# Nanobody variants against a Synergistales cupin barrel

The target is a Cupin 2 conserved barrel domain protein from Synergistales, possibly one domain of a longer chain. Its binding site spans strands and loops that mix charged, polar and hydrophobic side chains.

Target sequence: MIRKFHDMTPVRRENLQGGDGGSWNRYAIAPHDDLDGSHFRMIGTIRLDPGASVGEHEHLTNEELYVIMEGEGLYTEDGVEHKVSPGDMLVLQRGHSHSIRNVGKGHLTFLAVIVD

Starting nanobody (VHH) sequence: EVQLVESGGGLVQPGGSLTLSCAASGFTFSDFDLAWYRQAPGKKRELVAGINTRGRINYMDSVKGRFTISRDNAKNSVYLQMNSLRAEDTAVYYCAAAYRGLVMNLLYWGQGTLVTVSS

Here is the predicted structure of the unmutated complex.
């Protein structure tokens, strides 16, 4: 499957996972898409507005990868804060929780991938 | 009112078996991922097994081959069959249910059921 950038319609999201502010998301595989036989649950980019965040949440049955593409973030994993910047790869395994906040002046953009 | 009610805990000898059950109410069960966690005294809570809305399953390494998670959406229930029990499996076991939608994020916990593995 190939998803061209211009074929992925941006989706406005507010208060992701109970966080602050909003984002523009583009999905190759949207949450709850039925991709038969695939272990991918979601693949997309999240572009957080200044000050916006993805709220703290726990992964019971899946793992999540973030790859920071643009901006500066504050990533919290199991209550521990980490500054993150472009090129950083953030892996959350099952049974752990995380959140991320845009602490830069511009947008914070990252690839997000959820695998069963 | 949302409820997750665990049952089936008790005292069992090493090598024995128990079946834990978790009955759910107050939400659309089939839309939620389900999991069993455990917490031993003085230890961190740990994920034991999970089962998603499509029936895909994960286990922690130390329970693979001994424990089986299953769900019955018609009975709004999730189960943990525990075989070949060891002293290290002694803990309070908790049922958890999670929903992550486009707008909302929900996480519910049960009250726990005690499993004691002792001679």
């Amino acid at each position: 499957m190939i998803r061209k950038f211009h074929d992925m319609t941006p989706v406005r999201r507010e208060n992701l996972q109970g966080g602050d502010g909003g984002s523009w998301n583009r999905y190759a595989i949207a949450p709850h898409d039925d991709l038969d036989g695939s272990h991918f649950r979601m693949i997309g980019t999240i572009r957080l507005d200044p000050g916006a965040s993805v709220g703290e949440h726990e992964h019971l049955t899946n793992e999540e990868l973030y790859v920071i593409m643009e901006g500066e973030g504050l990533y919290t994993e199991d209550g521990v804060e980490h500054k993150v910047s472009p090129g950083d790869m953030l892996v959350l395994q099952r049974g752990h929780s995380h959140s991320i906040r845009n602490v830069g002046k511009g947008h914070l953009t990252f690839l997000a991938v959820i695998v069963d | 009112e949302v409820q997750l009610v665990e049952s089936g805990g008790g005292l069992v000898q090493p090598g024995g078996s128990l079946t834990l059950s978790c009955a759910a109410s107050g939400f659309t069960f089939s839309d939620f991922d389900l999991a069993w966690y455990r917490q031993a005294p003085g230890k961190k809570r740990e994920l034991v097994a999970g089962i998603n809305t499509r029936g895909r399953i994960n286990y922690m390494d130390s329970v693979k081959g001994r424990f089986t998670i299953s769900r019955d959406n018609a009975k709004n229930s999730v189960y943990l069959q525990m075989n070949s029990l060891r002293a290290e499996d002694t803990a309070v076991y908790y049922c958890a249910a999670a929903y992550r939608g486009l707008v909302m994020n929900l996480l519910y916990w049960g009250q726990g059921t005690l499993v004691t593995v002792s001679s």

All structures and outcomes here are computed predictions, not laboratory measurements. Numbering is sequential along each chain and follows no antibody scheme. Each variant is built on and compared with the reference, the best design up to that point.

## CDR2 and the neighbouring loops

R56D replaces a CDR2 arginine that hydrogen-bonds to the backbone of target S38, bonds to and lies against target H39, and forms a salt bridge with target D116. Owing to R56D, the modelled complex weakens, and the starting design remains the reference. The aspartate loses these contacts and sits near D116, so repulsion probably replaces attraction.

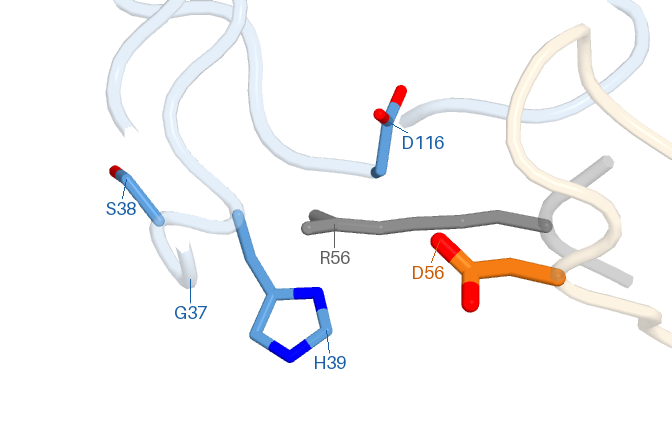
R56D beside target S38, H39 and D116, with the old side chain gray, the new one orange and target residues blue. Only one of the repeated predictions is pictured each time, with dashes for its possible hydrogen bonds; the discussion ignores those that don't recur across predictions.

L34F enlarges a CDR1 leucine that only grazes target L60 and T61. It leaves the binder's predicted hold tighter than the reference's and is carried forward. The phenylalanine is just as marginal to the interface, so the contacts do not explain the gain.

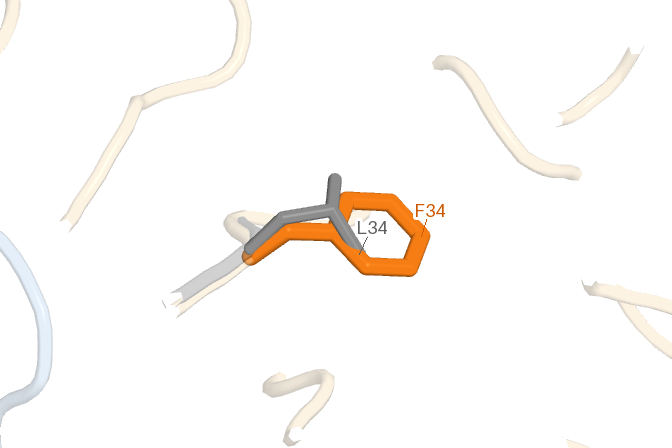
L34F, with no target residue close enough to be drawn.

L102Y replaces a CDR3 leucine resting on target P31 and I114. It makes predicted binding about the same and is not kept. The tyrosine retains I114, lies against and hydrogen-bonds to target R41, and bonds through its backbone to target Q17. These additions may simply offset the loss of P31.

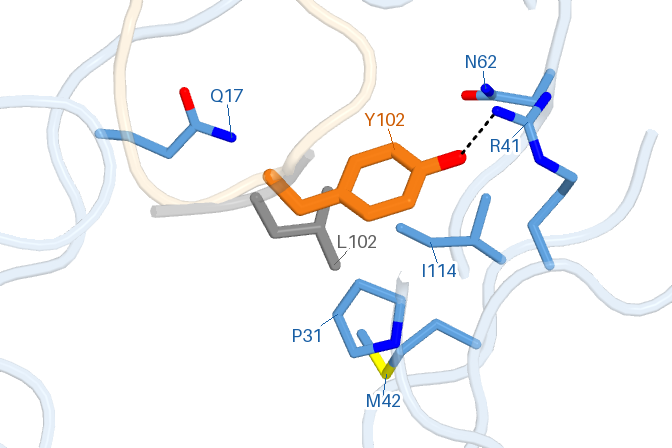
L102Y among target Q17, P31, R41 and I114.

T53K, R54G and N58S change CDR2 together. Binder T53 skims target R41, R54 pairs with target D34 and bonds to the target S38 backbone, and N58 leans on target R94. If we introduce all three, we see far looser predicted binding, and the reference stands. No reliable pose emerges. Losing the arginine's contacts or placing lysine near R41 could be responsible, but neither is tested alone.

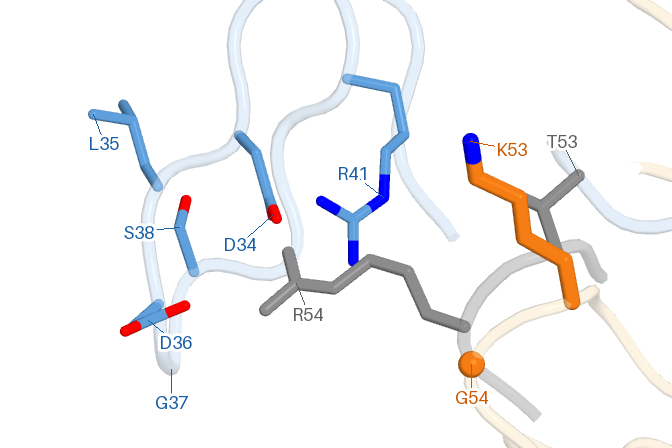
R54G and T53K near target D34, S38 and R41.

The next variant combines G50Y, R56K, L102M and L107F. Binder G50 hardly reaches target L60 and T61, R56 engages target S38 and H39, L102 covers target P31 and I114, and L107 meets target L60. According to the prediction, this variant binds far worse than the reference, and it is dropped. Its placement is too uncertain to give contacts. Crowding near L60 by the new aromatic rings is one possible cause.

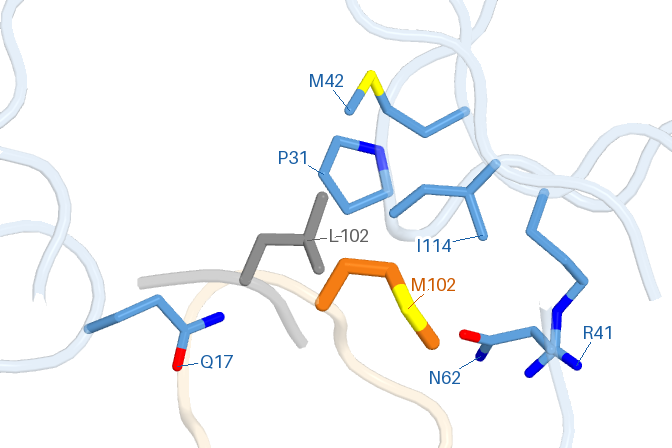
L102M among target Q17, P31, R41 and I114.

R54K alone replaces the CDR2 arginine that reaches target D34 and the target S38 backbone. With R54K, the modelled complex stays about as stable as before, and the reference is unchanged. Lysine keeps the salt bridge but loses the hydrogen bond, which suggests that this bond is dispensable here.

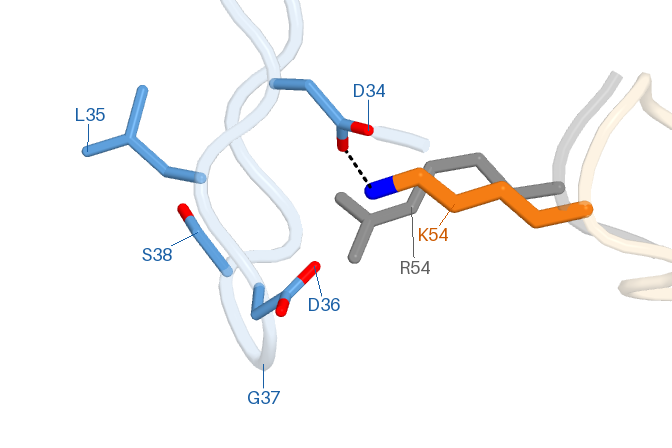
R54K beside the target loop from D34 to S38.

I51G, R54G and R56F remove a CDR2 isoleucine that brushes target T61 and both arginines facing target D34, S38 and H39. They leave the predicted hold far looser than the reference's and are discarded. The binder finds no dependable position. The lost polar side chains and a loop made more flexible by glycines may both contribute.

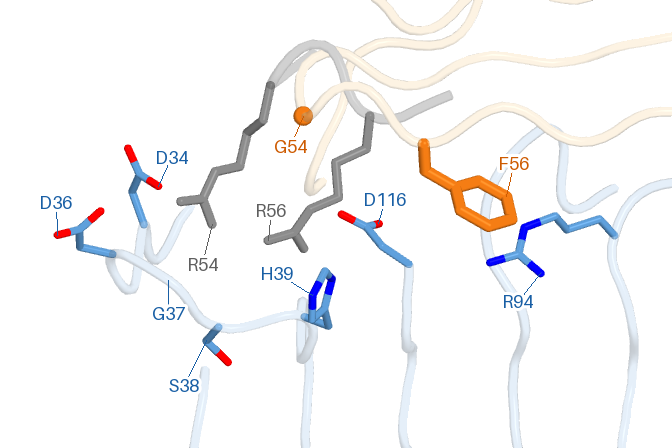
R56F and R54G near target D34, S38, H39 and D116.

## CDR3 facing target R41 and Q17

N58H, Y99R and R100E span CDR2 and CDR3. Binder N58 lies against target R94, Y99 scarcely meets target H32, and R100 sits near the similarly charged target R41. Together the replacements make predicted binding stronger, and all three join L34F in the reference. H58 keeps R94, touches target T61 and bonds to the target L60 backbone, while R99 has no steady partner. E100 forms a salt bridge with R41 and hydrogen-bonds to target N62 and, through its backbone, to H32. Relief of charge repulsion is a plausible reason, though no replacement is isolated.

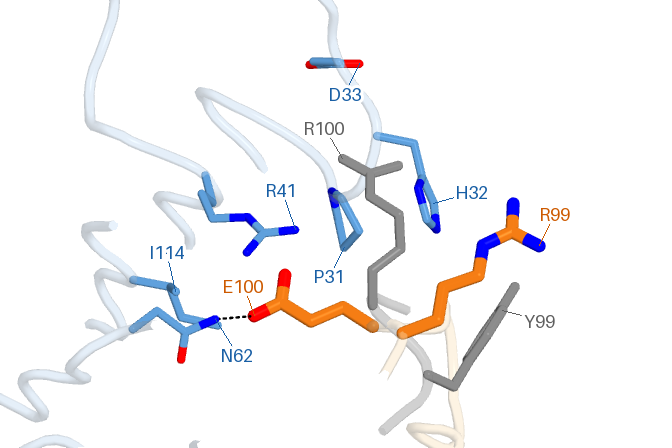
R100E and Y99R near target H32, R41 and N62.

N105Q lengthens a CDR3 asparagine that rests on target Q17 and hydrogen-bonds to it through both side chain and backbone. If we introduce it, we see roughly steady predicted binding, so asparagine stays. Glutamine keeps only the backbone bond to Q17 but adds one to the target E58 backbone, which may compensate. Elsewhere, binder E100 loses its salt bridge and binder L102 leaves target P31.

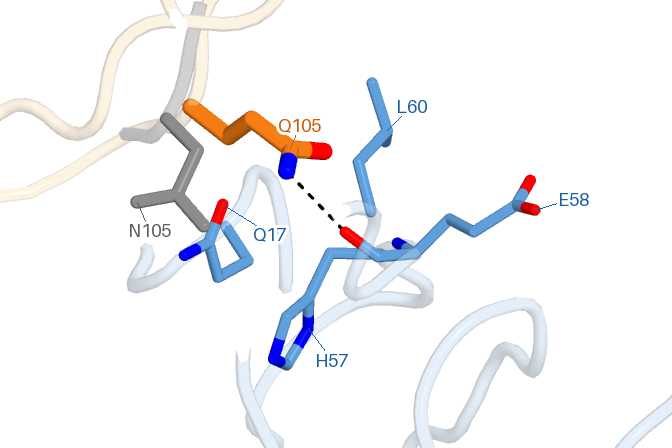
N105Q between target Q17, H57 and E58.

N105L puts a hydrophobic side chain in place of that same partner of target Q17. According to the prediction, this variant binds worse than the reference, and it is set aside. Only the backbone bond to Q17 survives. The losses elsewhere match those with glutamine, so the likely difference is that leucine's side chain cannot hydrogen-bond.

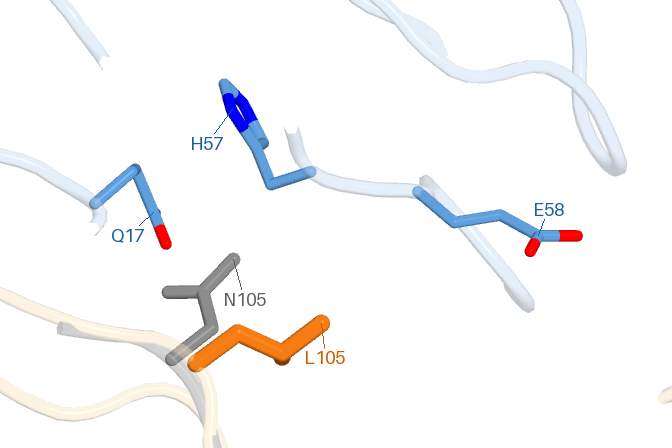
N105L beside target Q17, H57 and E58.

## The surface around target L60

A35W greatly enlarges a CDR1 alanine that sits against target L60. Owing to A35W, the modelled complex weakens sharply, and alanine is retained. No trustworthy pose remains, probably because the indole ring cannot fit a space that suits a methyl group.

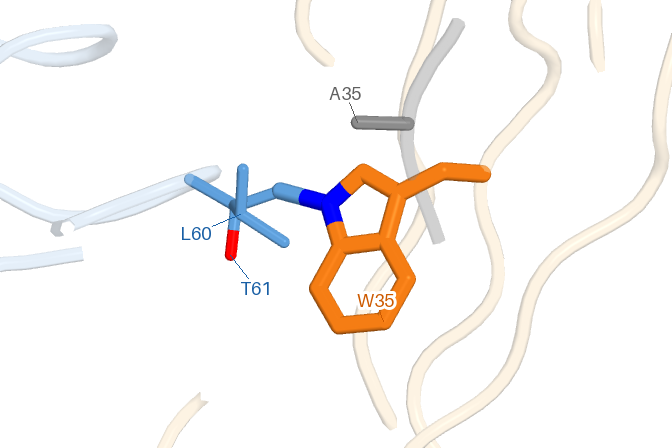
A35W next to target L60 and T61.

L107W replaces a CDR3 leucine that also touches target L60. It leaves the predicted hold far looser than the reference's and is not kept. Tryptophan spreads over target E58, H59 and L60, yet binder R54 and R56 both lose their salt bridges to target D116. The bulky ring may shift the binder, gaining local contact at the expense of CDR2.

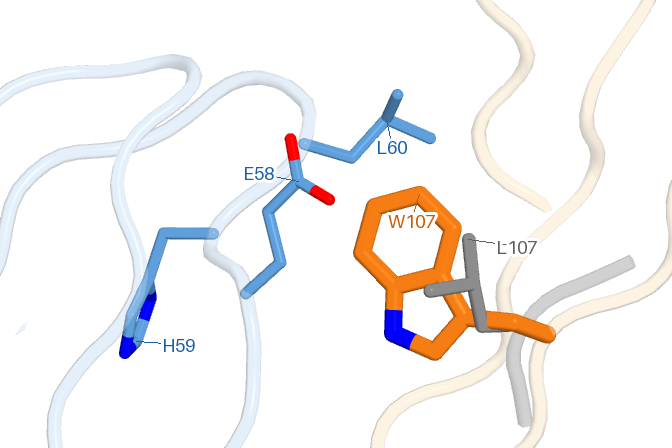
L107W against target E58, H59 and L60.

A35I, R54K, R56F and N105R involve all three CDRs. Binder A35 meets target L60, both arginines engage target S38 and D116, R56 also holds target H39, and N105 bonds to target Q17. The combination makes predicted binding far weaker, and the reference stands. I35 touches target L60 and T61, K54 bonds to the target backbone at L35 and S38, and F56 lies on H39 and D116. R105 keeps the backbone bond to Q17 and reaches the target E58 backbone. The D116 salt bridges vanish, and binder L47 moves from target R94 and G95 to L60. Lost charge pairing and altered seating may share the blame.

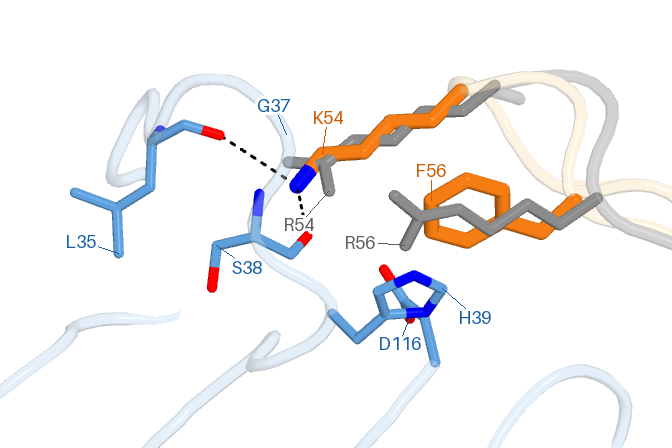
R56F and R54K near target L35, S38, H39 and D116.

## The patch around target R41 and T61, and its rim

F34L, N52S, H58Y and E100L come together. Binder F34 grazes target T61, N52 bonds to target D116, H58 contacts target L60, T61 and R94, and E100 engages target H32, R41 and N62. If we introduce all four, we see tighter predicted binding, and this variant becomes the reference.

The restored L34 stays peripheral, S52 bonds to and nestles against D116, and Y58 rests on R94. L100 keeps the backbone bond to H32 and lies against R41 and target I114. In the framework, binder Y37 trades its hydrogen bond to target E58 for bonds to the target backbone at L60 and G95. Nonpolar packing at position 100 may substitute for the salt bridge, but the gain belongs to the set.

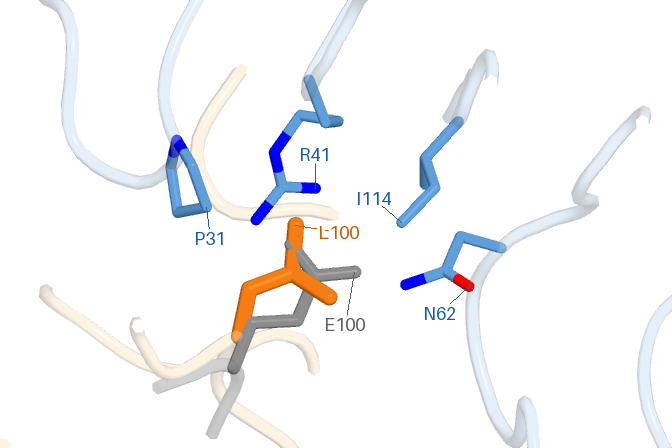
E100L among target P31, R41, N62 and I114.

D33Q, T53E and L100Y all lie near target R41. Binder D33 pairs with it and bonds to target T61, although close to the acidic target D116. Binder T53 skims R41, and L100 covers R41 and target I114. According to the prediction, this variant binds far worse than the reference, and it is dropped. Q33 still bonds to T61, E53 takes over the pairing with R41, and Y100 lies on target P31 and I114 without the backbone bond to target H32. Binder Y37 loses its bonds to the target backbone, and S52 its bond to D116. A relocated salt bridge apparently cannot make up for these changes.

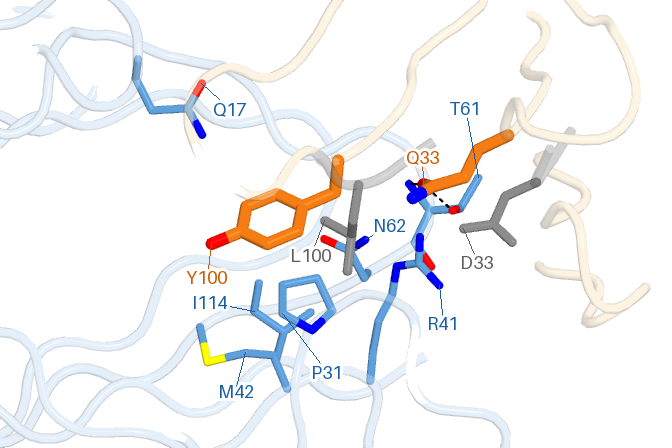
L100Y and D33Q near target P31, R41, T61 and I114.

G101Y replaces a CDR3 glycine in only faint contact with target P31 and H32. Owing to G101Y, the modelled complex weakens greatly, so glycine stays. The tyrosine makes no closer contact, while binder S52 loses its bond to target D116 and binder R54 lifts off target R41. Local contacts do not explain so large a loss; glycine may allow a loop shape that tyrosine disfavors.

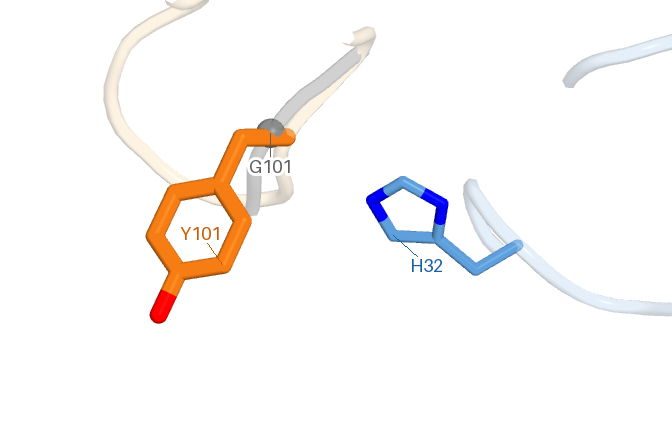
G101Y beside target H32.

M104R replaces a CDR3 methionine lying on target Q17. It leaves the predicted hold about as it was and is not carried forward. Arginine also rests on Q17, though binder V103 loses a backbone hydrogen bond to that residue. Either long, flexible side chain seems able to supply this contact.

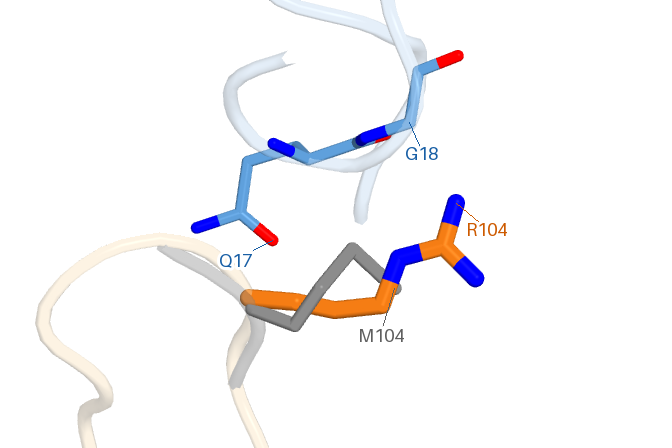
M104R beside target Q17 and G18.

D33W replaces the CDR1 aspartate that pairs with target R41 and bonds to target T61. It makes predicted binding far weaker and is not kept. No convincing bound arrangement emerges. Added bulk and the loss of both polar contacts probably outweigh any relief of repulsion from target D116.

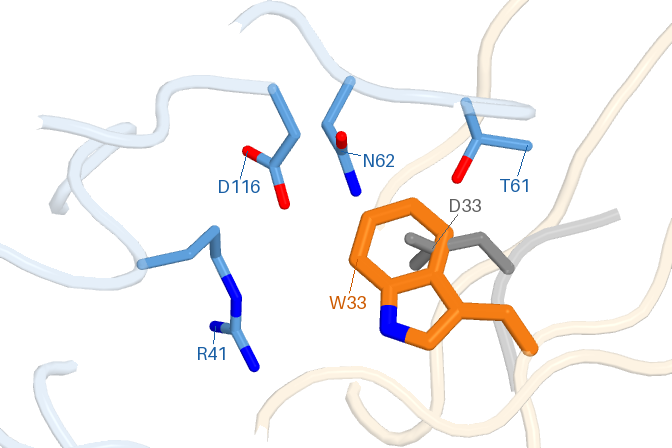
Binder replacement D33W among target R41, T61, N62 and D116.

## The interface as a whole

The best design overall is the reference formed by F34L, N52S, H58Y and E100L. It differs from the start by N52S, N58Y, Y99R and R100L, and is predicted to bind far better, with a confidently modelled interface.

Final nanobody sequence: EVQLVESGGGLVQPGGSLTLSCAASGFTFSDFDLAWYRQAPGKKRELVAGISTRGRIYYMDSVKGRFTISRDNAKNSVYLQMNSLRAEDTAVYYCAAARLGLVMNLLYWGQGTLVTVSS

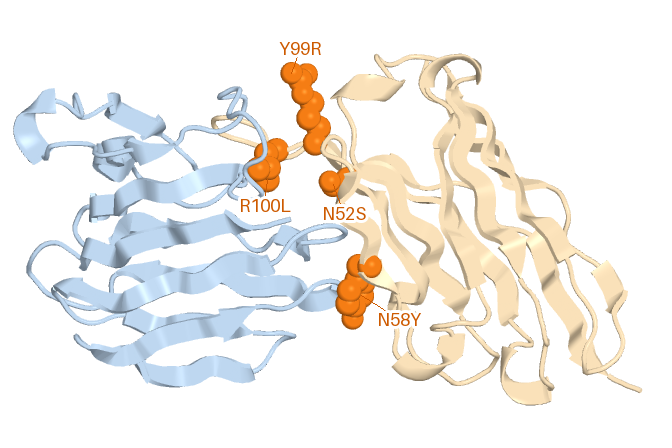
The whole final complex, with the target pale blue, the binder pale orange and side chains that differ from the start as orange spheres.

Around target R41, the predictions favor a small acidic residue at binder position 33. Leucine or glutamate at 100 appears in the better designs in place of arginine, although always alongside other replacements. In CDR2 they favor a positive side chain at 54, arginine over aspartate at 56 near target D116 and, as parts of a combination, serine at 52 and an aromatic ring at 58 against target R94.

Target L60 is met by binder Y37, L107 and W109, while framework R45 pairs with target E58. Along target Q17, the predictions favor a hydrogen-bonding side chain at binder position 105 and tolerate arginine at 104 or tyrosine at 102. They disfavor tryptophan at 33, 35 or 107, tyrosine in place of G101, and combinations that strip positive charge from CDR2.